User: The target is a cell wall/surface repeat protein from Clostridium, possibly just one domain of it, and the binder is an 80-residue minibinder.
Target sequence: MSFSNKSSSNRQANENMLINSSHIGNDTIVMVGSFGSILVSRDDGLTWHSKTSGTSNDLNSIAFGNNTFIAVGSSGTILISRDIGKTWRSKTAGTSNDLNSITFGNNIFIAVGSSGTILISRDNGVTWHSKISGTSKNLTGIVLANNNFVAYGSSITVISTNIGRTWHST
Starting binder sequence: PLSLEPGKPTPVLMVSVDKDGRIYEYHATPRVERIEEDGKTRYRLYITPNAVYEVDPKTGKKKRVPPREPIEAELELDED

Modelled complex:
Amino acid sequence: MSFSNKSSSNRQANENMLINSSHIGNDTIVMVGSFGSILVSRDDGLTWHSKTSGTSNDLNSIAFGNNTFIAVGSSGTILISRDIGKTWRSKTAGTSNDLNSITFGNNIFIAVGSSGTILISRDNGVTWHSKISGTSKNLTGIVLANNNFVAYGSSITVISTNIGRTWHST
Amino acid sequence: PLSLEPGKPTPVLMVSVDKDGRIYEYHATPRVERIEEDGKTRYRLYITPNAVYEVDPKTGKKKRVPPREPIEAELELDED
């Protein structure tokens, strides 16, 4: 695990008055939503601040891995934060299809979406590569189950048993 | 997705990271209340966790855990 707490670098949080607050800068919660909304709490939900996302596209899903938050959304939107939600930058998805769900597992991020879209990043969101799902149906969810990645929609399920390299319907 | 309008709650996905590296994924219902007082607009945020999953940081496997208590908090718009 590469995640580390940032509390040691936040001297204002250590400077005398927030010790009686539980978990100053230690428990970050990120919430994403419609119209590019990003809300962040650094005190385990006691206070929340909106963050600029740079987009008005809906954000449909978010995942965390390797000290990186990645949010995905409509029209091929991918937003990445490497500073635990402080700032967000867009990355190219290579598609304008909606991205409905993202997960992190086995050191990769996988996003799925409309028209059978599957995108994989093996470099913590720097680059994204399309994979053939074998379907044109919308994929609404992606999970890791029994060591397999499972992408699904209302009437379709596709599975990868090789860490996202190939996908087959069931 | 999050909505600032009063009315129907919409489930959202939240992800939390604590200082020990524990990751939680929340399927929760937010509600935002807009409050006008003395010419100032304030926002209250109410979050009801419906399902919470602990996420293994190495593998990404998820295990359902008991939901935390509902959250009632102030929402401050980013001024920067």
Nothing discussed here has been tested at the bench: the structures and the effects on binding are all model predictions. The first mutant has leucine in place of Val17, leucine in place of Lys61, isoleucine in place of Ala73 and valine in place of Glu76. Is its predicted binding to the target diminished?

Expert: Yes, greatly diminished, so the starting design remains the parent. There, strand residue Val17 pairs with the target's Thr28 and packs on its Phe64 and Phe69. Lys61 hydrogen-bonds to the target's Asn147, Ala73 packs on Leu46, and Glu76 pairs with Trp48 and Ser50. The mutant has no reliably modelled placement, so the contacts can't show which mutation does the harm.

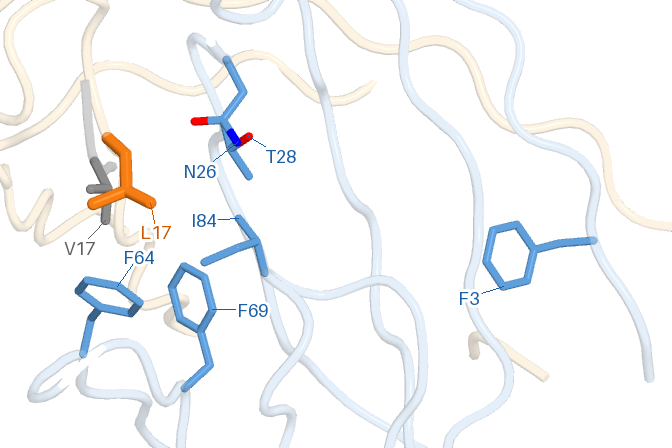
Leucine in place of Val17, with old side chain gray, new one orange and target residues, including Phe64 and Phe69, blue. Dashes in these pictures mark polar contacts in a single prediction; only those that persist from model to model count as bonds in the text.

User: Now valine in place of Gly21 and leucine in place of Lys62. Would this mutant be a stronger or a weaker candidate for binding the target?

Expert: Much weaker, by prediction; the parent stays. Gly21, in a strand, has no steady contact with the target, and Lys62 only grazes the target's Thr103. Again no placement can be trusted, and the parent's contacts don't explain so large a drop.

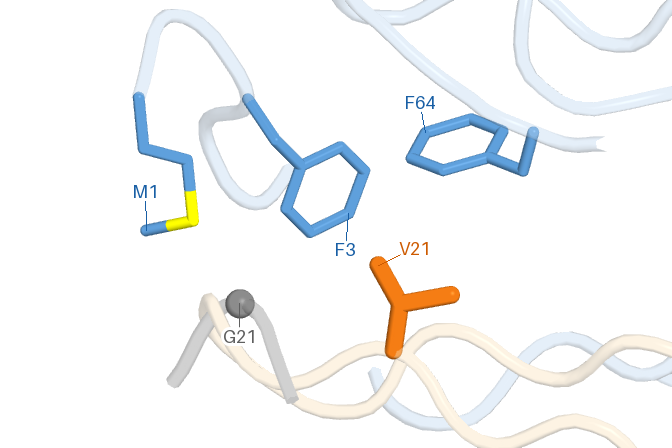
Valine in place of Gly21, laid onto the earlier design's pose, near the target's Met1, Phe3 and Phe64.

User: Next, glutamine in place of Leu13 and glutamate in place of Asp78. Is predicted binding lower or higher?

Expert: Higher, so both mutations carry forward into a new parent. On the first strand, Leu13 packs on the target's Ser61 and Ile62; Gln13 instead hydrogen-bonds to Ser61. Near the tail, Glu78 keeps its backbone's hydrogen bond to the target's Ser50 and also packs on that residue. A polar side chain plausibly suits Ser61 better than leucine does, though the two mutations aren't separated.

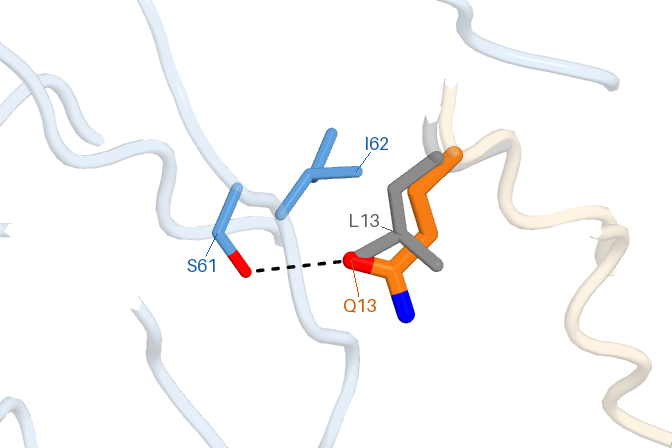
Glutamine in place of Leu13, beside the target's Ser61 and Ile62.

User: On that parent, take valine for Pro1, tyrosine for Leu2, arginine for Ala73 and alanine for Asp80. Is predicted binding gained or reduced?

Expert: Reduced, and by a lot; the parent stands. Leu2 packs on the target's Leu39 and Ala73 on its Leu46, while Pro1 makes only slight contact and Asp80 none that is steady. The mutant's position is too uncertain to compare contacts. One possible reason is that a large, charged arginine suits the spot beside Leu46 poorly, but any of the four could be responsible.

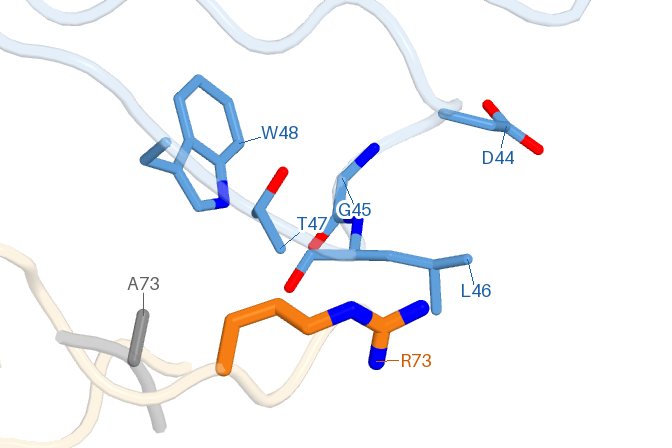
Arginine in place of Ala73, near the target's Asp44, Leu46 and Trp48.

User: I'd welcome your opinion on alanine in place of Pro70, valine in place of Ile71 and leucine in place of Glu74: do they push the predicted affinity up or down?

Expert: Sharply down, so none is kept. Pro70 touches nothing steadily before or after. In the last strand, Val71 loses most of Ile71's packing on the target's Gly45, which fits its smaller size. Leu74 still pairs with the target's Trp48 through its backbone, and adds Leu46. Glu78 loses its hydrogen bond to Ser50. These losses seem too modest to account for the whole fall.

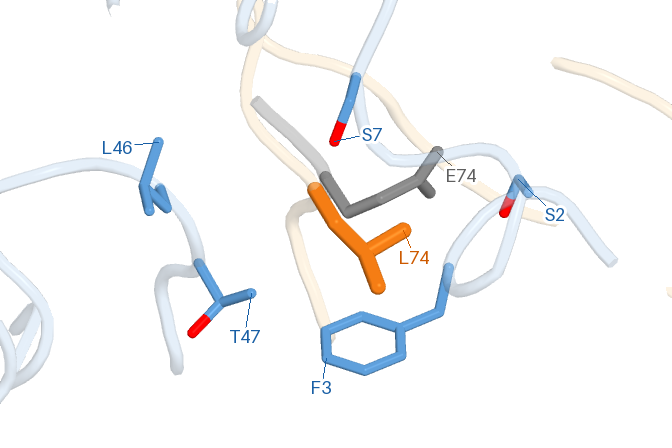
Leucine in place of Glu74, near the target's Phe3, Leu46 and Thr47.

User: Should I prioritize arginine in place of Ser16 together with isoleucine in place of Val17 when choosing which binders to make?

Expert: No, deprioritize the pair; binding is predicted to fall steeply, and the parent is unchanged. Locally the contacts look good: Arg16 adds a salt bridge to the target's Asp27 while still packing on Ile29, and Ile17 keeps Val17's contacts and reaches Ile84. But the binder shifts, and Gln13 loses its hydrogen bond to Ser61. The shift may cost more than the new contacts return.

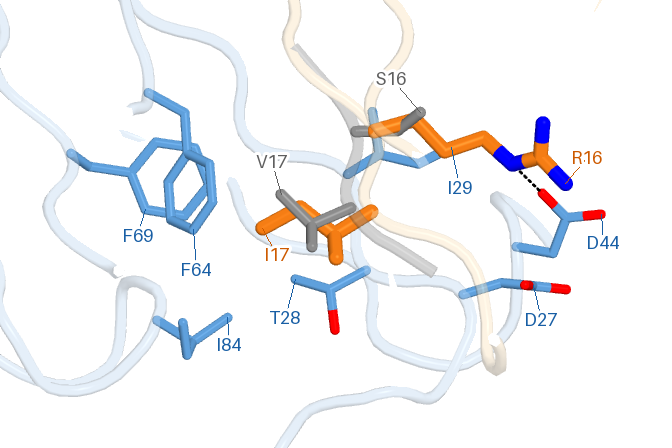
Arginine in place of Ser16 and isoleucine in place of Val17, near the target's Asp27, Ile29 and Phe64.

User: With leucine in place of Val15, threonine in place of Val17 and leucine in place of Lys61, is predicted binding diminished?

Expert: Yes, plainly diminished; the parent holds. Leu15 keeps its pairing with the target's Val30 and spreads over more of the greasy patch, adding Ala63 and Phe64. Thr17 retains Val17's contacts, but is more polar against Phe64 and Phe69. Leu61 still packs on the target's Leu144 but can't hydrogen-bond to Asn147 as lysine does. That lost bond may contribute, though the mutations aren't separated.

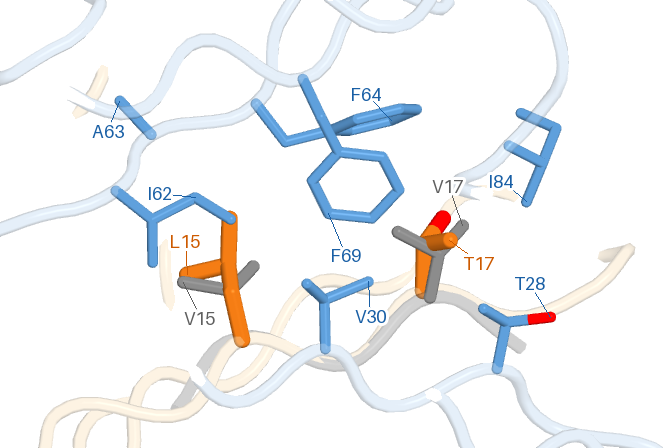
Leucine in place of Val15 and threonine in place of Val17, near the target's Val30, Phe64 and Phe69.

User: Now arginine in place of Ser16, asparagine in place of Asp20, glutamate in place of Lys61 and isoleucine in place of Glu76. A stronger or a weaker candidate?

Expert: Stronger, the model suggests, and all four carry forward. Arg16 forms salt bridges with the target's Asp27 and Asp44, a sensible match of opposite charges. Asn20 makes no steady contact. Glu61 packs on Leu144 and hydrogen-bonds to Asn147's backbone. Ile76 gives up a side-chain hydrogen bond to the target's His49 but still packs there and keeps its strand pairing. Gln13 also gains pairing with Val32. Arg16 was in an earlier losing mutant, so its value may depend on its companions.

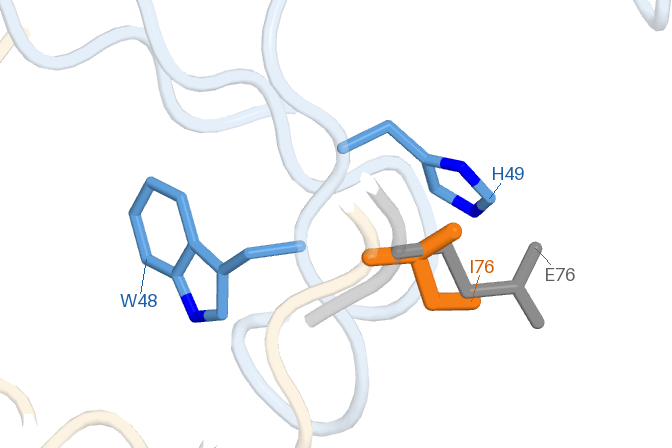
Isoleucine in place of Glu76, against the target's Trp48 and His49.

User: From this parent, take threonine for Ile23, aspartate for Glu61, methionine for Arg68 and asparagine for Asp80. Is predicted binding lower or higher?

Expert: Far lower, so the parent stays. Thr23 still packs on the target's Phe64. Asp61, with its shorter side chain, loses the hydrogen bond to Asn147 and most of the packing on Leu144. Met68 can't replace Arg68's salt bridge with Asp44, and Asn80 loses Asp80's hydrogen bond to Thr52. The missing charge pair is a likely contributor, but not an isolated one.

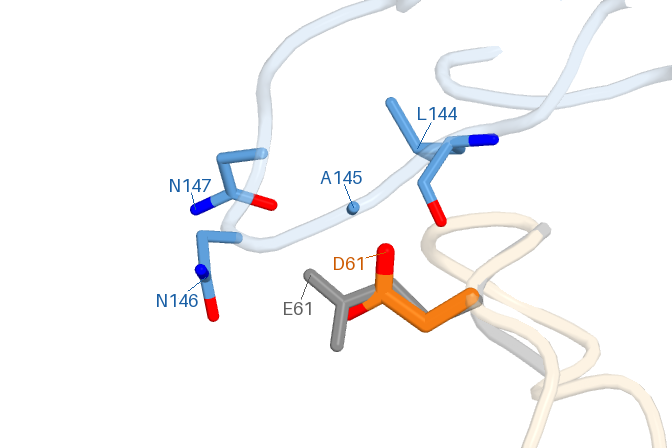
Aspartate in place of Glu61, near the target's Leu144, Asn146 and Asn147.

User: Glutamate in place of Gln13, isoleucine in place of Leu75, and leucine in place of both Glu78 and Glu79: is predicted binding gained or reduced?

Expert: Reduced, very markedly; nothing is adopted. Glu13 still hydrogen-bonds to the target's Ser61 but loses its strand pairing with Val32. Ile75 gives up Leu75's packing on Leu39 and most of that on Trp48. Leu78 packs on His49 without the backbone hydrogen bond to Ser50, and residue 79 contacts nothing steadily either way. The binder shifts too, so the damage is probably spread over several places.

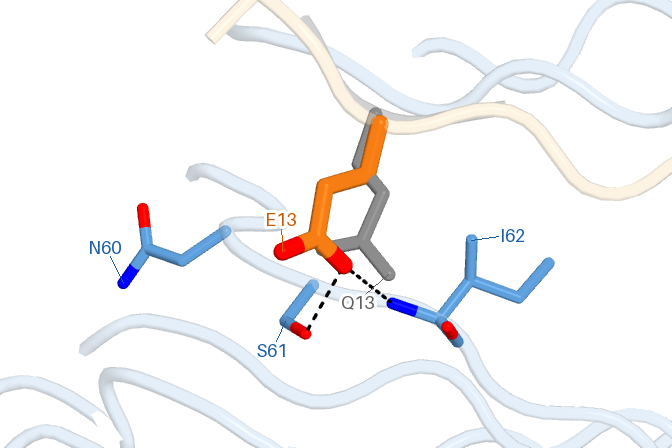
Glutamate in place of Gln13, near the target's Asn60, Ser61 and Ile62.

User: What about lysine in place of Arg16, arginine in place of Lys19, methionine in place of Lys58 and leucine in place of Ala73? Do they push the predicted affinity up or down?

Expert: Down, clearly, and the parent remains. Lys16 keeps a salt bridge with the target's Asp44 but not the one with Asp27, which Arg19 now takes up. Met58 loses its backbone pairing with Asn106. Leu73 packs on Trp48 rather than Leu46, and the binder shifts, costing Gln13 its pairing with Val32. Positive charge near the aspartates survives, so the lost pairings are the likelier reason.

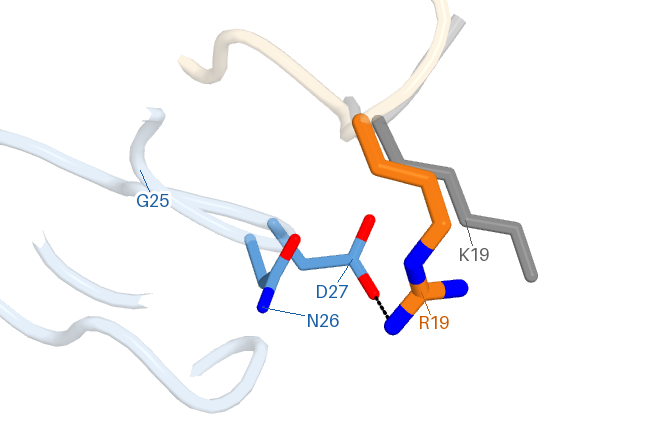
Arginine in place of Lys19, near the target's Asn26 and Asp27.

User: Should I prioritize glutamine in place of Pro1, isoleucine in place of Val17 and leucine in place of Glu25?

Expert: Yes, prioritize them together; binding is predicted to rise, and all three enter the new parent. Ile17 keeps the pairing with the target's Thr28 and the packing on Phe64 and Phe69. Gln1 has no steady contact, and Leu25 just brushes Ile62. Glu61 even loses its hydrogen bond to Asn147's backbone. The contacts therefore don't explain the gain, though isoleucine's extra bulk does suit a greasy patch.

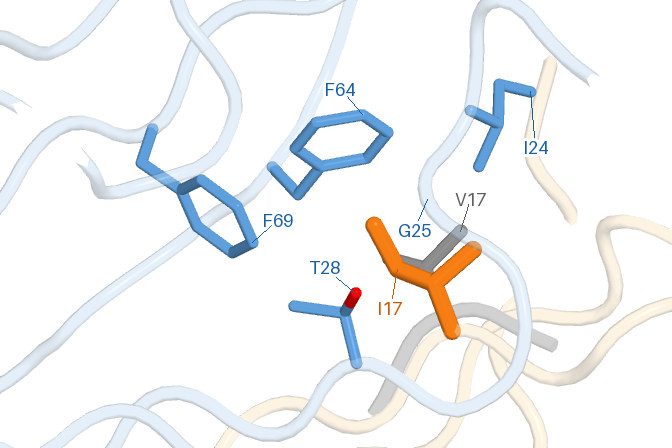
Isoleucine in place of Val17, near the target's Thr28, Phe64 and Phe69.

User: With threonine in place of Ser3 and serine in place of Glu78, is predicted binding diminished?

Expert: No, it's essentially undiminished, but not improved either, so the parent is kept. In the opening loop, Ser3 packs on the target's Ser37; Thr3 instead hydrogen-bonds to Ser34's backbone and packs on Phe35. Ser78 loses the packing on His49 but keeps its backbone's hydrogen bond to Ser50. The gain and loss may roughly cancel.

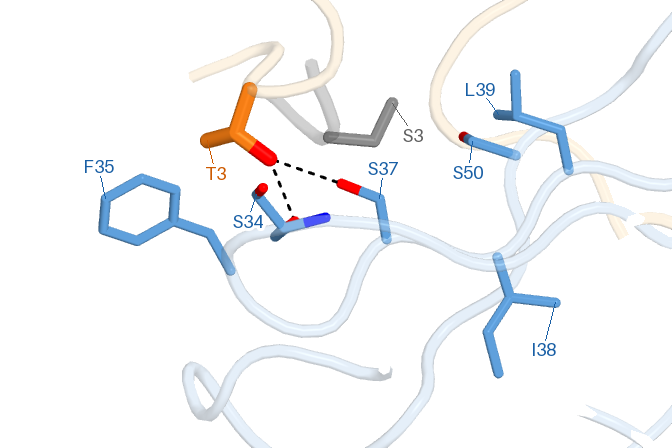
Threonine in place of Ser3, near the target's Ser34, Phe35 and Ser37.

User: Would alanine in place of Val15 and tyrosine in place of Lys62 make a stronger or a weaker candidate?

Expert: Much weaker, as predicted; the parent stays. Ala15 still pairs with the target's Val30 and touches Ile62 and Phe69, but it offers less greasy surface, which may weaken the packing. Tyr62 moves onto Val143, and Leu45 loses its contact with Leu39. The two mutations can't be told apart here.

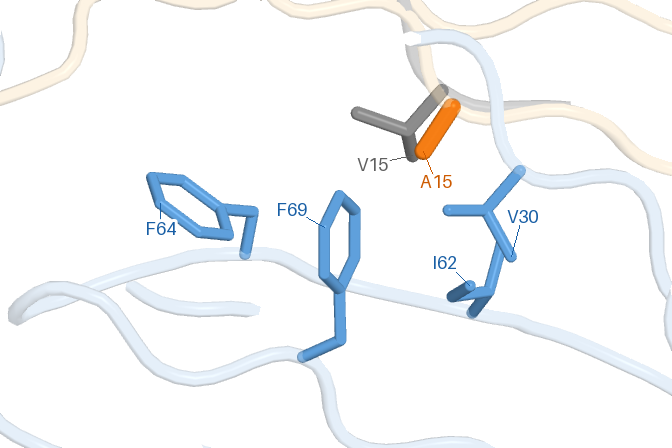
Alanine in place of Val15, near the target's Val30, Ile62 and Phe69.

User: Next, aspartate in place of Glu5, lysine in place of Pro57, glutamine in place of Arg68 and valine in place of Ala73. Is predicted binding lower or higher?

Expert: Far lower, leaving the parent in place. Glu5 has no steady contact and Pro57 only a faint one with the target's Phe104. Arg68 bonds to Asp44 by charge, which neutral glutamine can't do, and Ala73 packs on Leu46. Losing the charge pair is a plausible cause, but no dependable placement emerges to confirm it.

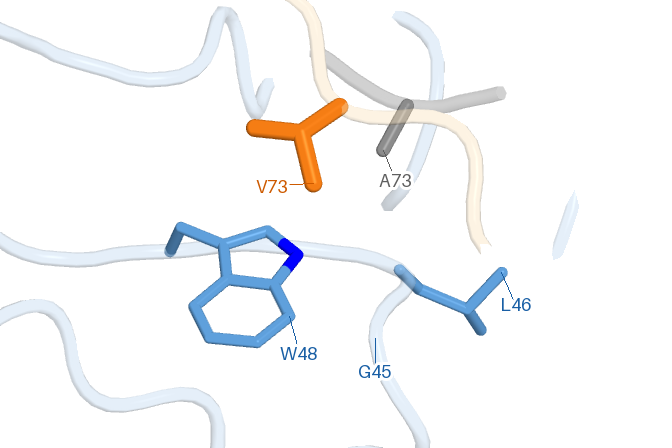
Valine in place of Ala73, near the target's Gly45, Leu46 and Trp48.

User: And alanine in place of Glu5 with valine in place of Ile23: is predicted binding gained or reduced?

Expert: Neither; it's about the same, and the parent is retained. Residue 5 has no steady contact before or after. Val23 packs on the target's Phe64 as Ile23 does, presumably because both side chains are greasy and similar in shape.

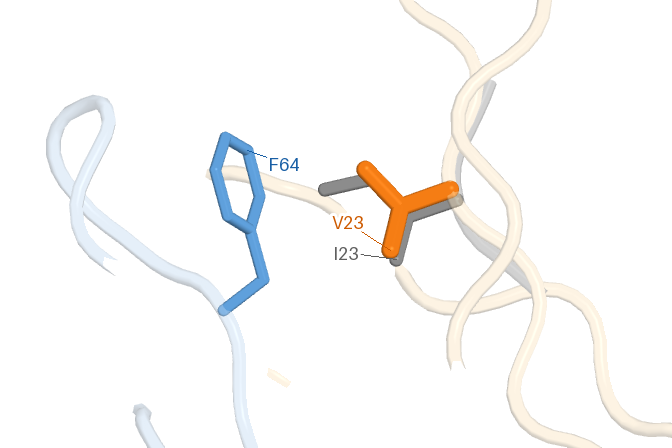
Valine in place of Ile23, against the target's Phe64.

User: Which design is the overall best, then?

Expert: The mutant that brought in Gln1, Ile17 and Leu25, on top of Gln13, Arg16, Asn20, Glu61, Ile76 and Glu78. It is predicted to bind far better than the starting design.
Final binder sequence: QLSLEPGKPTPVQMVRIDKNGRIYLYHATPRVERIEEDGKTRYRLYITPNAVYEVDPKTGEKKRVPPREPIEAELILEED

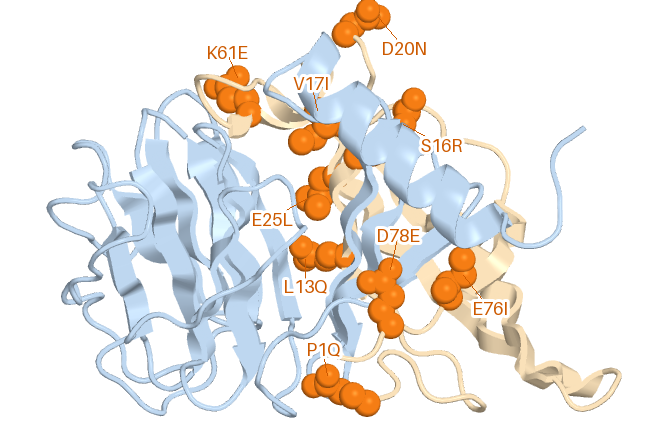
The whole final complex, target pale blue and binder pale orange, with side chains that differ from the start as orange spheres.

User: What does this target want from a binder?

Expert: The predictions favor two binder strands that pair with the target's edges. On the first, keep valine at 15 and a branched, greasy residue at 17, against Ile62, Phe64 and Phe69; both leucine and alanine at 15 sit in losing mutants. Glutamine suits 13, beside Ser61, better than glutamate seems to. On the last strand, Leu75 packs on Leu39 and Trp48, and isoleucine works at 76.

Positive charge belongs near Asp27 and Asp44. Arg68 looks especially worth keeping, since both mutants that replace it fall far behind, while Arg16 helps only in some combinations. At 61, glutamate appears in the best designs, while leucine and the shorter aspartate appear only in losing ones. Position 23 accepts isoleucine or valine, and 78 tolerates glutamate or serine.

Avoid enlarging Ala73: isoleucine, arginine, leucine and valine all feature in losing mutants. Be wary of replacing Lys62 as well, though the contacts don't say why. Most of these mutations were tried in groups, so treat each lesson as a lead rather than a rule.